Editing a nanobody against a MerR family regulator

The starting design is a nanobody that sets all three of its CDR loops against a largely helical surface of a MerR family transcriptional regulator from Bacteroidota. Every structure and outcome here is a computational prediction, and none comes from an assay.

Target sequence: MLINELSKKTGVTIHTLRYYENLGLIQGTADENVKTNNYKNYDESVIERIQIIAEAKEVGFTLAEIKKMLESWFGGTLKEKELHKLFSEKIKEIDTKIKQLKQMKKRLEKVVKEVGNGLEC

Starting nanobody: QVQLVESGGGSVQAGGSLRLSCAASGNTDYIRWMGWFRQAPGKEREGVAALYTRNGYPYYADSVKGRFTVSLDNAKNTVYLQMNSLKPEDTALYYCAARDALGFPDRLGPGKYDYWGQGTQVTVSA

Backbone model:
């Protein structure tokens, strides 16, 4: 399929798809037997790659981390232990953010109580 | 929590058609995968069809390709399974399932799904 059909099927803009291709996250193939321009053809496996990219971005993976993940899953070179480590490290990052957000919330709760007590005059 | 309610099961003759529906309710904002599974008596639960909810892209077991169609109505949070050219071997209890975590290559593996419906019986007579 061409890039416009890929965009429709995945819901990802053509601009974003070209960006992903420039970063090596997806790849199209040119038909060398066609004498026309360099329009690339994308197969259905690219749809799976795009789905993984979308899901991983939702949980805060960087595109560099996603590239490593995709090379491992589709390249057949990644061991399950390396994937486990990647996801476990992301969970630790999220735990740190949760702790920071809890501290911010506590600081605001203290201020709210102080303002409320000052307004009861 | 996500609640899944199946409907549309029943009895048909071989060669017939049925349409199953699965309505999802509750905290559905993070549901990314929905699928249909089936279990015949004395057999393991097996994946039939699944889709990615963000784009509706479908996946099918080889045994049902060309006969079954999975689709999604995002406005109603409802997934459908259109079953055509039914065979007696399609007789099973059909389950709807949903996943609110990252997708994974085994999209038809039941162990990857977090929420399950009660099931709807499909019986195909010779």
């Amino acid at each position: 399929m061409l890039i416009n059909e890929l965009s429709k099927k995945t819901g990802v803009t053509i601009h974003t798809l070209r960006y992903y291709e420039n970063l090596g996250l997806i790849q199209g193939t040119a038909d060398e037997n066609v004498k026309t321009n360099n329009y690339k053809n994308y197969d259905e496996s690219v749809i799976e790659r795009i789905q993984i990219i979308a899901e991983a971005k939702e949980v805060g993976f960087t595109l560099a981390e996603i590239k490593k993940m995709l090379e491992s899953w589709f390249g057949g070179t990644l061991k399950e232990k390396e994937l486990h480590k990647l996801f476990s490290e992301k969970i630790k990052e999220i735990d740190t953010k949760i702790k920071q957000l809890k501290q911010m919330k506590k600081r605001l709760e203290k201020v709210v109580k102080e303002v409320g007590n000052g307004l009861e005059c | 929590q996500v609640q899944l309610v199946e409907s549309g099961g029943g009895s048909v003759q071989a060669g017939g058609s049925l349409r199953l529906s699965c309505a999802a309710s509750g905290n559905t904002d993070y549901i990314r995968w929905m699928g249909w599974f089936r279990q015949a008596p004395g057999k393991e639960r097996e994946g039939v069809a699944a889709l990615y909810t963000r784009n509706g892209y479908p996946y099918y077991a080889d045994s049902v390709k060309g006969r079954f169609t999975v689709s999604l109505d995002n406005a109603k949070n409802t997934v459908y399974l259109q079953m055509n050219s039914l065979k007696p071997e399609d007789t099973a209890l059909y389950y709807c399932a949903a996943r609110d975590a990252l997708g994974f290559p085994d999209r038809l593996g039941p162990g990857k799904y977090d929420y399950w419906g009660q099931g709807t019986q499909v019986t195909v007579s010779a």

Numbering is sequential along each chain, not by an antibody scheme, and edits always refer to the binder. From CDR1, R32 forms a salt bridge with target E58 and W33 hydrogen-bonds to target E55. In CDR2, R54 also pairs with target E58, while Y52, N55, Y57 and Y59 spread over target T10, E44, I47, Q51 and E55. From CDR3, L102 reaches the nonpolar target residues V59 and F87, and the G103 backbone hydrogen-bonds to target E55. This design is the first lead.

1. The opening round tests N55R + Y59Q + R107K. In the current lead, N55 rests on target T10, Y59 hydrogen-bonds to target Q51, and R107 lies against target E48. Compared with that lead, the variant is predicted to lose affinity. It cannot be placed reliably on the target, so no contacts explain the loss, and the edits are dropped.

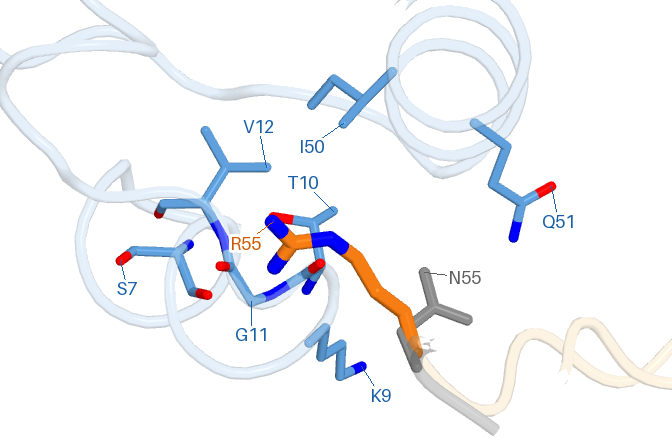
N55R laid onto the earlier design's pose near target K9, T10 and Q51, with the old side chain gray, the new one orange and target residues blue. Dashes in these pictures mark polar contacts in a single prediction; the text follows the consensus of the predictions, so the two can differ.

2. Y52K + F104G replaces a tyrosine lying across target Q51 and E55 and a phenylalanine grazing target W73. With these edits installed, the nanobody is expected to be an inferior binder. No dependable pose emerges. Lysine might seem to suit an acidic surface, but losing both rings may cost more than the charge returns.

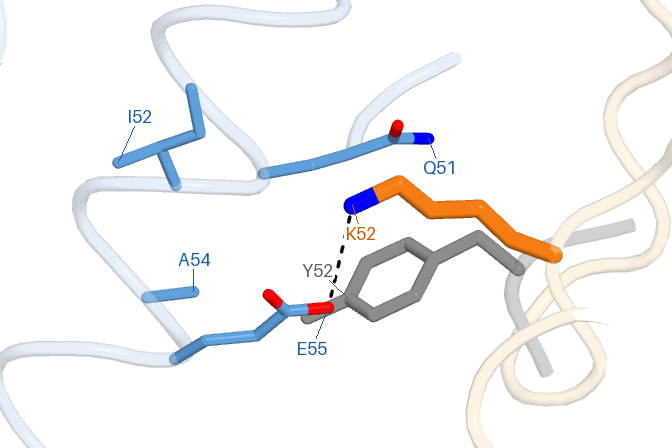
Y52K beside target Q51, I52, A54 and E55.

3. In Y57F + L102V, the outgoing tyrosine hydrogen-bonds to target E44 and touches I47, while the leucine meets target E55, V59 and F87. The resulting binder is modelled as about as tight as the current lead, which stays. F57, lacking the hydroxyl, lies on target I47 and Q51, and the shorter V102 reaches only target E55. Y59 loses its hydrogen bond, but a new one from Y52 to target E58 may help compensate.

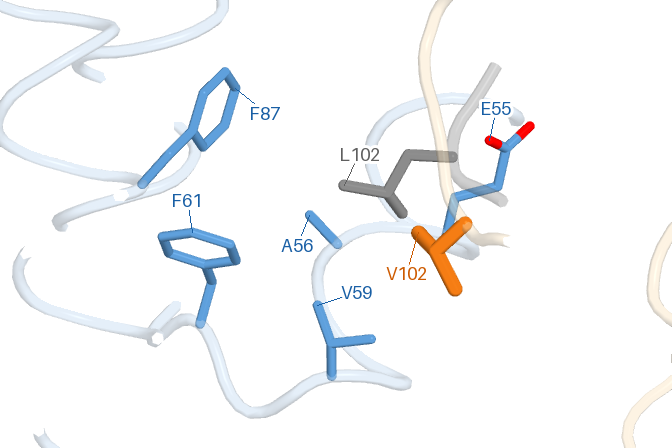
L102V with target E55, V59 and F87.

4. A101Q + F104Y alters an alanine with no persistent contact and the phenylalanine at the edge of target W73. The pair is predicted to reduce affinity and is set aside. The model finds no trustworthy arrangement, leaving open whether the longer side chain or the added hydroxyl is responsible.

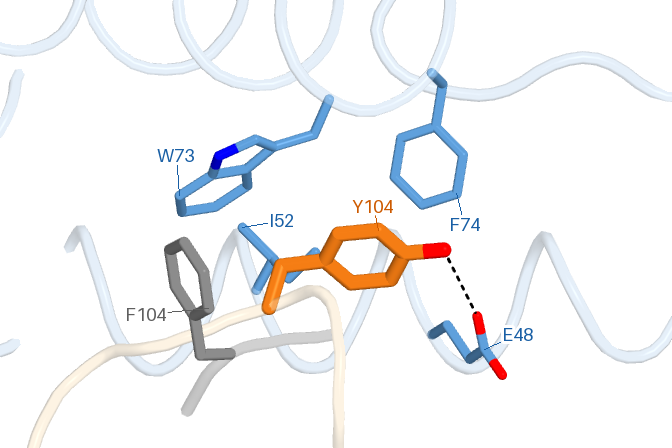
F104Y among target E48, I52, W73 and F74.

5. W33Y + L102F changes the tryptophan bonded to target E55 and the leucine against target E55, V59 and F87. With both installed, the nanobody is expected to be a superior binder, and it becomes the current lead. Y33 keeps the hydrogen bond and also rests against target E55. F102 extends the leucine's reach to target A56 and F61, and F104 now meets target I52. The larger ring at 102 probably fills this hydrophobic patch better, although the two edits share the credit.

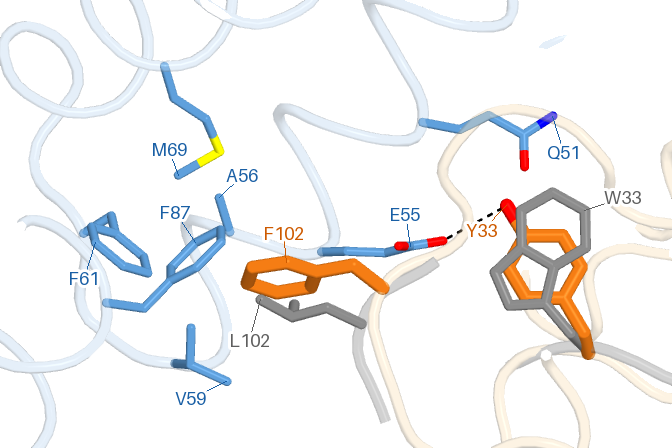
L102F and W33Y with target Q51, E55, A56, V59, F61 and F87.

6. Y33W + P58A + F102L reverses both edits, at target E55 and the hydrophobic patch, and replaces a proline with no steady contact. The result is computed to bind more loosely than the current lead and is discarded. W33 still bonds to target E55 and A58 makes no lasting contact, but L102 touches only target E55 and F87. Thinner coverage of the patch is a plausible cause.

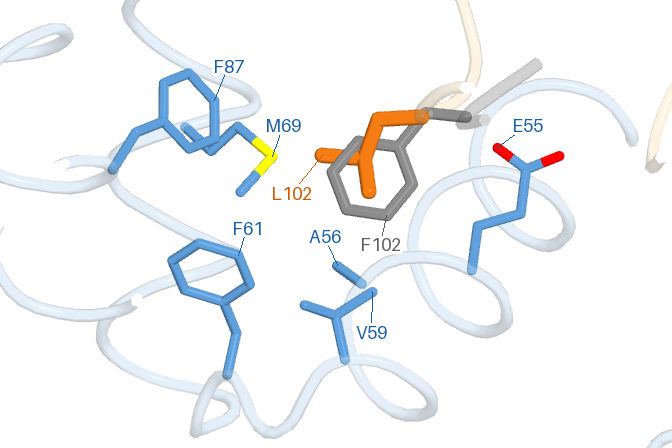
F102L facing target E55, A56, V59, F61 and F87.

7. F104H + G109S exchanges a ring nestled among target I52, M69, W73 and F87, along with a glycine that has no stable partner. The edits are predicted to roughly preserve affinity and are not retained. H104 keeps only target W73, and S109 gains nothing. The phenylalanine's wider contacts therefore seem dispensable.

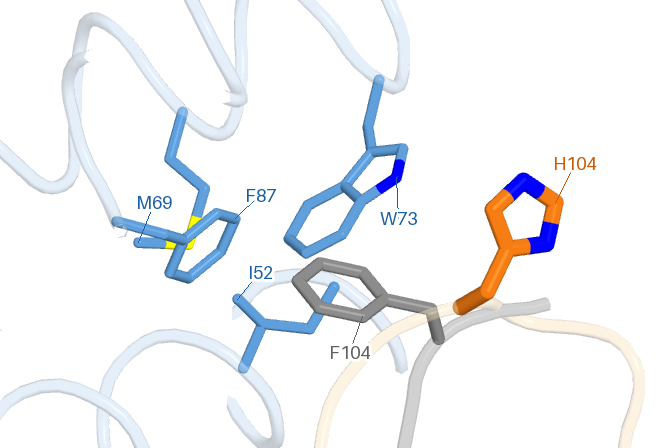
F104H near target I52, M69, W73 and F87.

8. R54L + F102L removes a salt bridge to target E58 and the ring in the hydrophobic patch. The nanobody is expected to be a roughly equivalent binder, so the current lead stands. L54 only brushes target E58, and L102 again retreats to target E55 and F87. The contacts do not explain this tolerance, which cautions against blaming round 6 on the leucine alone.

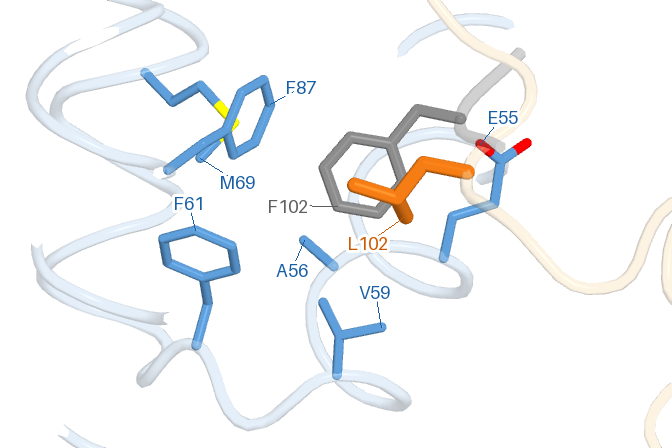
F102L alongside target E55, V59, F61 and F87.

9. Y33W + F104L + R107E alters the tyrosine at target E55, the ring beside target W73, and an arginine that in this lead pairs with target E48. Modelled binding is about as tight as before, and the lead is unchanged. W33 shifts to target Q51, L104 holds only target W73, and E107 brings a like charge near target E48. New bonds from R32 and Y52 to target E55 may offset that repulsion.

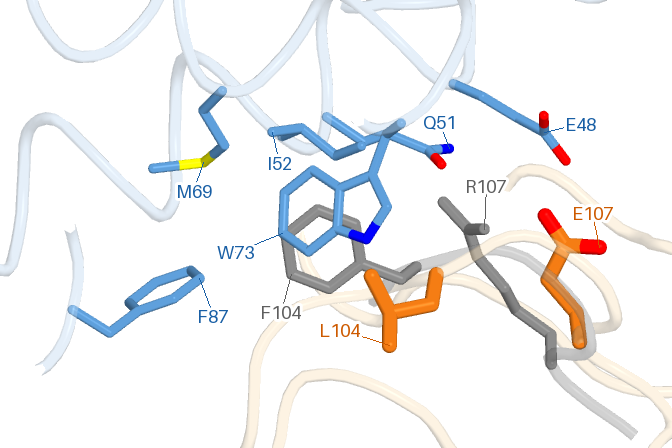
F104L and R107E with target E48, I52, W73 and F87.

10. Y33L + N55A + P105L replaces the hydrogen-bonding groups facing target E55 and the backbone of target T10, plus a proline touching target W73. The combination is predicted to reduce affinity sharply and is rejected. No reliable pose is found. Losing both polar anchors could matter, as could leucine's bulk at 105.

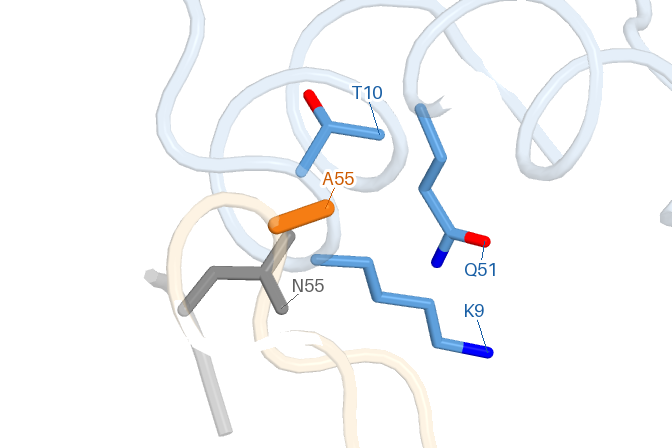
N55A beside target K9, T10 and Q51.

11. D100E + F104H + P105G changes an aspartate without a steady partner, the ring among target I52, M69, W73 and F87, and the proline on target W73. The nanobody is expected to be a far superior binder and becomes the current lead. H104 hydrogen-bonds to target E48 and lies against W73 and F74, while the G105 backbone also bonds to target E48. E100 makes no lasting contact. Elsewhere, R32 gains a salt bridge to target E55, Y33 moves its hydrogen bond to target Q51, and G103 loses its own. Histidine brought no predicted gain in round 7, so context seems important: glycine supplies the backbone NH that proline lacks and may let the loop settle around the target's glutamate.

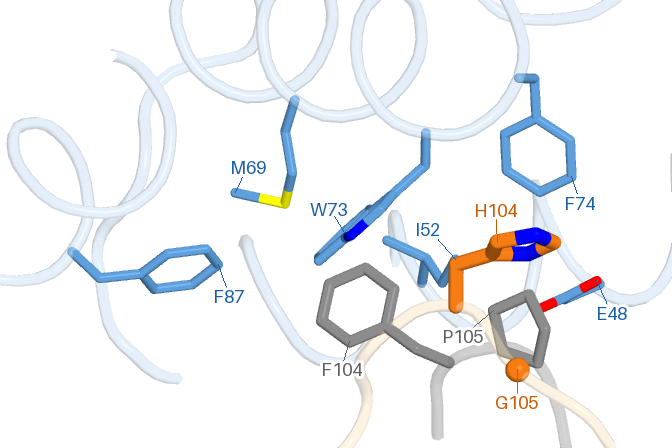
F104H and P105G with target E48, I52, W73 and F74.

12. Y57T + G105V replaces that glycine and a tyrosine that bonds to target E44 and rests on K9 and I47. The variant is computed to bind far more loosely than the current lead and is dropped. T57 bonds to target Q51 instead, and V105 has no steady contact. Threonine is probably too short to cover the tyrosine's site, and branched valine may disfavor the backbone shape that engages target E48.

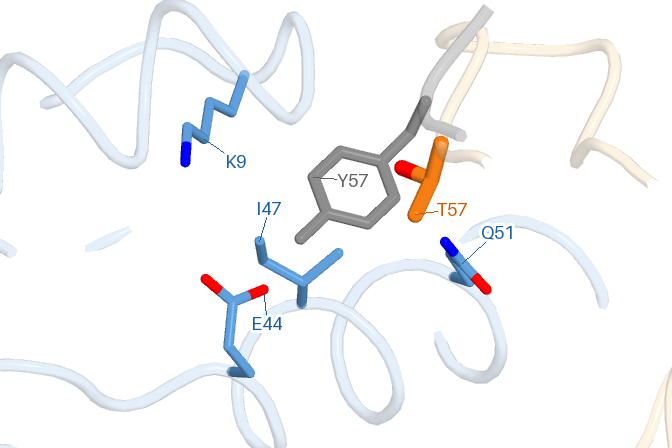
Y57T near target K9, E44, I47 and Q51.

13. F102L + R107H exchanges the ring on target E55, A56, V59 and F87 and the arginine paired with target E48. These edits are predicted to reduce affinity and are not kept. L102 touches target A56, F61 and F87, while H107 remains against target E48 without a salt bridge. Each position has changed without a net penalty before, so either the pairing matters or this lead is more demanding.

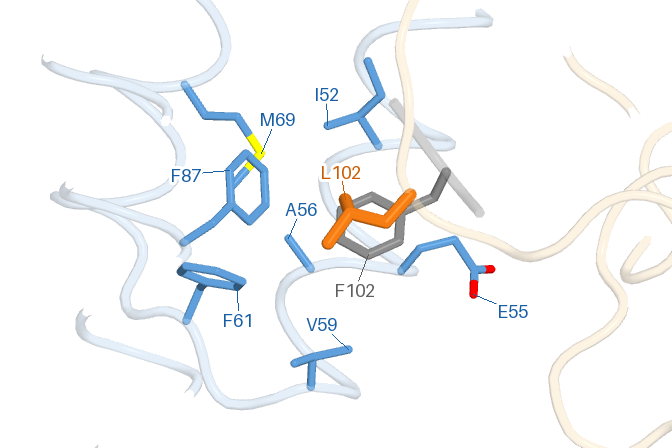
F102L among target E55, A56, V59, F61 and F87.

14. R32A + N55G + F102H takes away salt bridges to target E55 and E58, a hydrogen bond to the backbone of target K9, and the phenylalanine in the patch. The nanobody is expected to be a much inferior binder, and the current lead holds. Its placement is too uncertain to interpret, though less charge complementarity and a polar ring in a nonpolar site are both plausible costs.

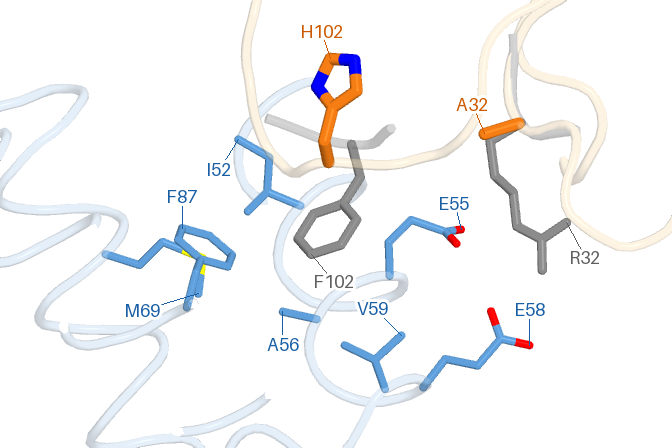
F102H and R32A laid onto the earlier design's pose near target E55, E58, V59 and F87.

15. In Y30W + Y33H + H104K, the outgoing residues respectively skim target E58, bond to target Q51, and bridge target E48, W73 and F74. Modelled binding is looser than the current lead's, so the edits are discarded. W30 gains contact with target E58 and V59, and H33 still bonds to target Q51. K104, despite its charge, leaves target E48 for W73 and its backbone, while R32 and Y52 lose their bonds to target E55. The losses at these glutamates likely outweigh the additions.

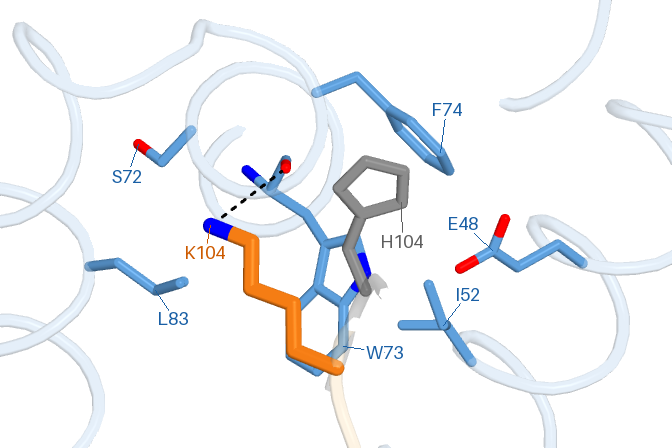
H104K with target E48, S72, W73 and F74.

16. Y52N + G103D alters a tyrosine that covers target Q51 and bonds to E55, and a glycine lightly touching target E48, I52 and W73. The pair is predicted to reduce affinity greatly and is rejected. N52 bonds only to target Q51, D103 sits at the fringe of target E55 and W73, and R54 loses its salt bridge to target E55. The missing ring and an extra carboxylate near the target's acids may both contribute.

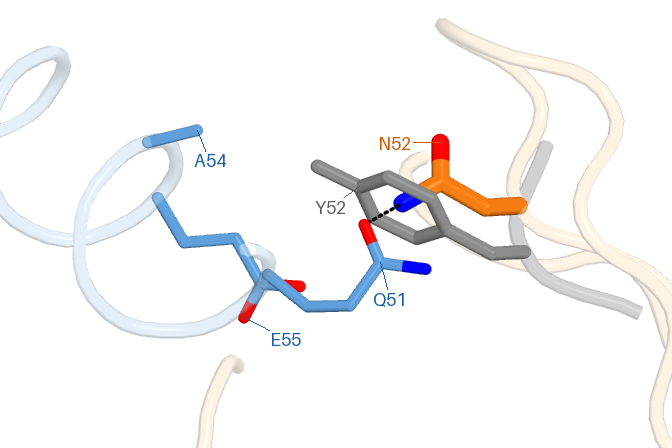
Y52N beside target Q51, A54 and E55.

17. R54E + N55R + G105F replaces the arginine paired with target E55 and E58, the asparagine bonded to the backbone of target K9, and the glycine bonded to target E48. The nanobody is expected to be a far inferior binder, leaving the current lead in place. No credible pose results. E54 would face like charges, and the other two positions may lack room for large side chains.

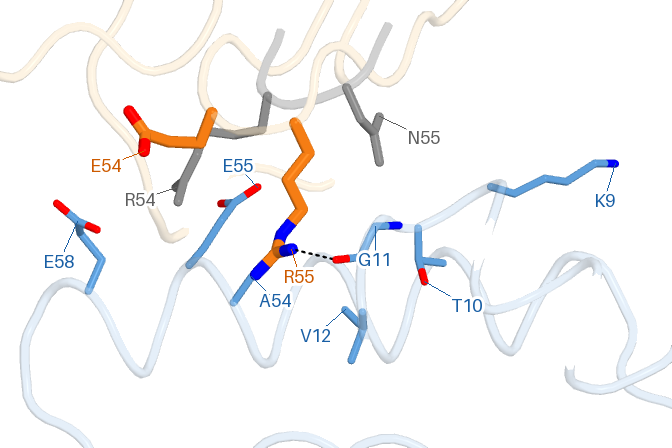
N55R and R54E near target K9, T10, E55 and E58.

18. Y52R + R54K + G103Y changes the tyrosine on target Q51 and E55, the arginine bridging target E55 and E58, and the glycine near target I52 and W73. The variant is computed to bind far more loosely than the current lead and is not adopted. Without a settled pose the cause is uncertain, but as in round 2, added positive charge does not appear to substitute for the ring at 52.

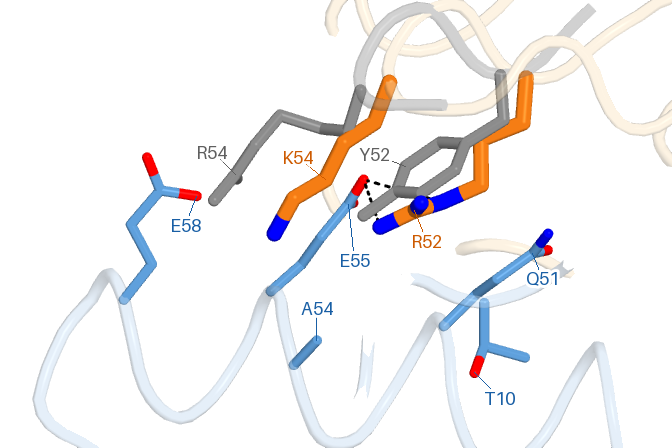
Y52R and R54K with target Q51, A54, E55 and E58.

The best design overall is the lead from round 11, carrying W33Y + D100E + L102F + F104H + P105G. It is predicted to bind far better than the starting nanobody, with moderate confidence in the modelled interface.

Final nanobody: QVQLVESGGGSVQAGGSLRLSCAASGNTDYIRYMGWFRQAPGKEREGVAALYTRNGYPYYADSVKGRFTVSLDNAKNTVYLQMNSLKPEDTALYYCAAREAFGHGDRLGPGKYDYWGQGTQVTVSA

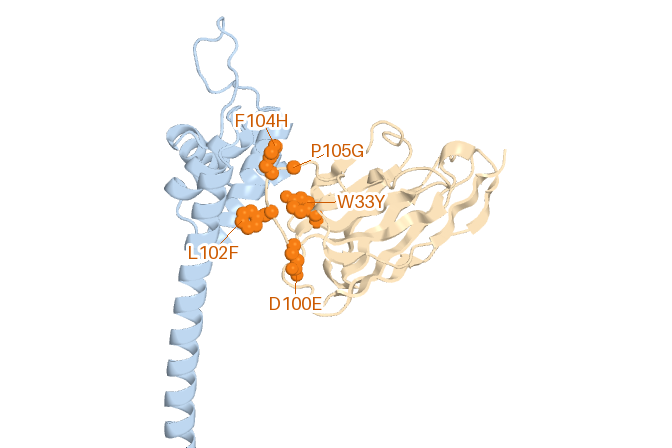
The final complex, with the target pale blue, the binder pale orange and side chains that differ from the start as orange spheres.

The predictions favor a binder that meets this target's glutamates with cations and hydrogen-bond donors while covering the adjacent hydrophobic patch. Binder R32 and R54 pair with target E55 and E58. Tyrosines at binder positions 33, 52, 57 and 59 supply rings and hydroxyls along target E44, I47, Q51 and E55, and the compact N55 bonds to the target backbone at K9. In CDR3, phenylalanine at 102 suits target A56, V59 and F87, while histidine at 104 with glycine at 105 engages target E48, supported by R107. Because the edits come in groups, these preferences are inferences, and positions 54, 57, 102, 104 and 107 each tolerate some substitution. The predictions disfavor losing the ring at 52, putting larger residues at 103 or 105, lengthening 55 to arginine, and placing carboxylates near target E55 and E58.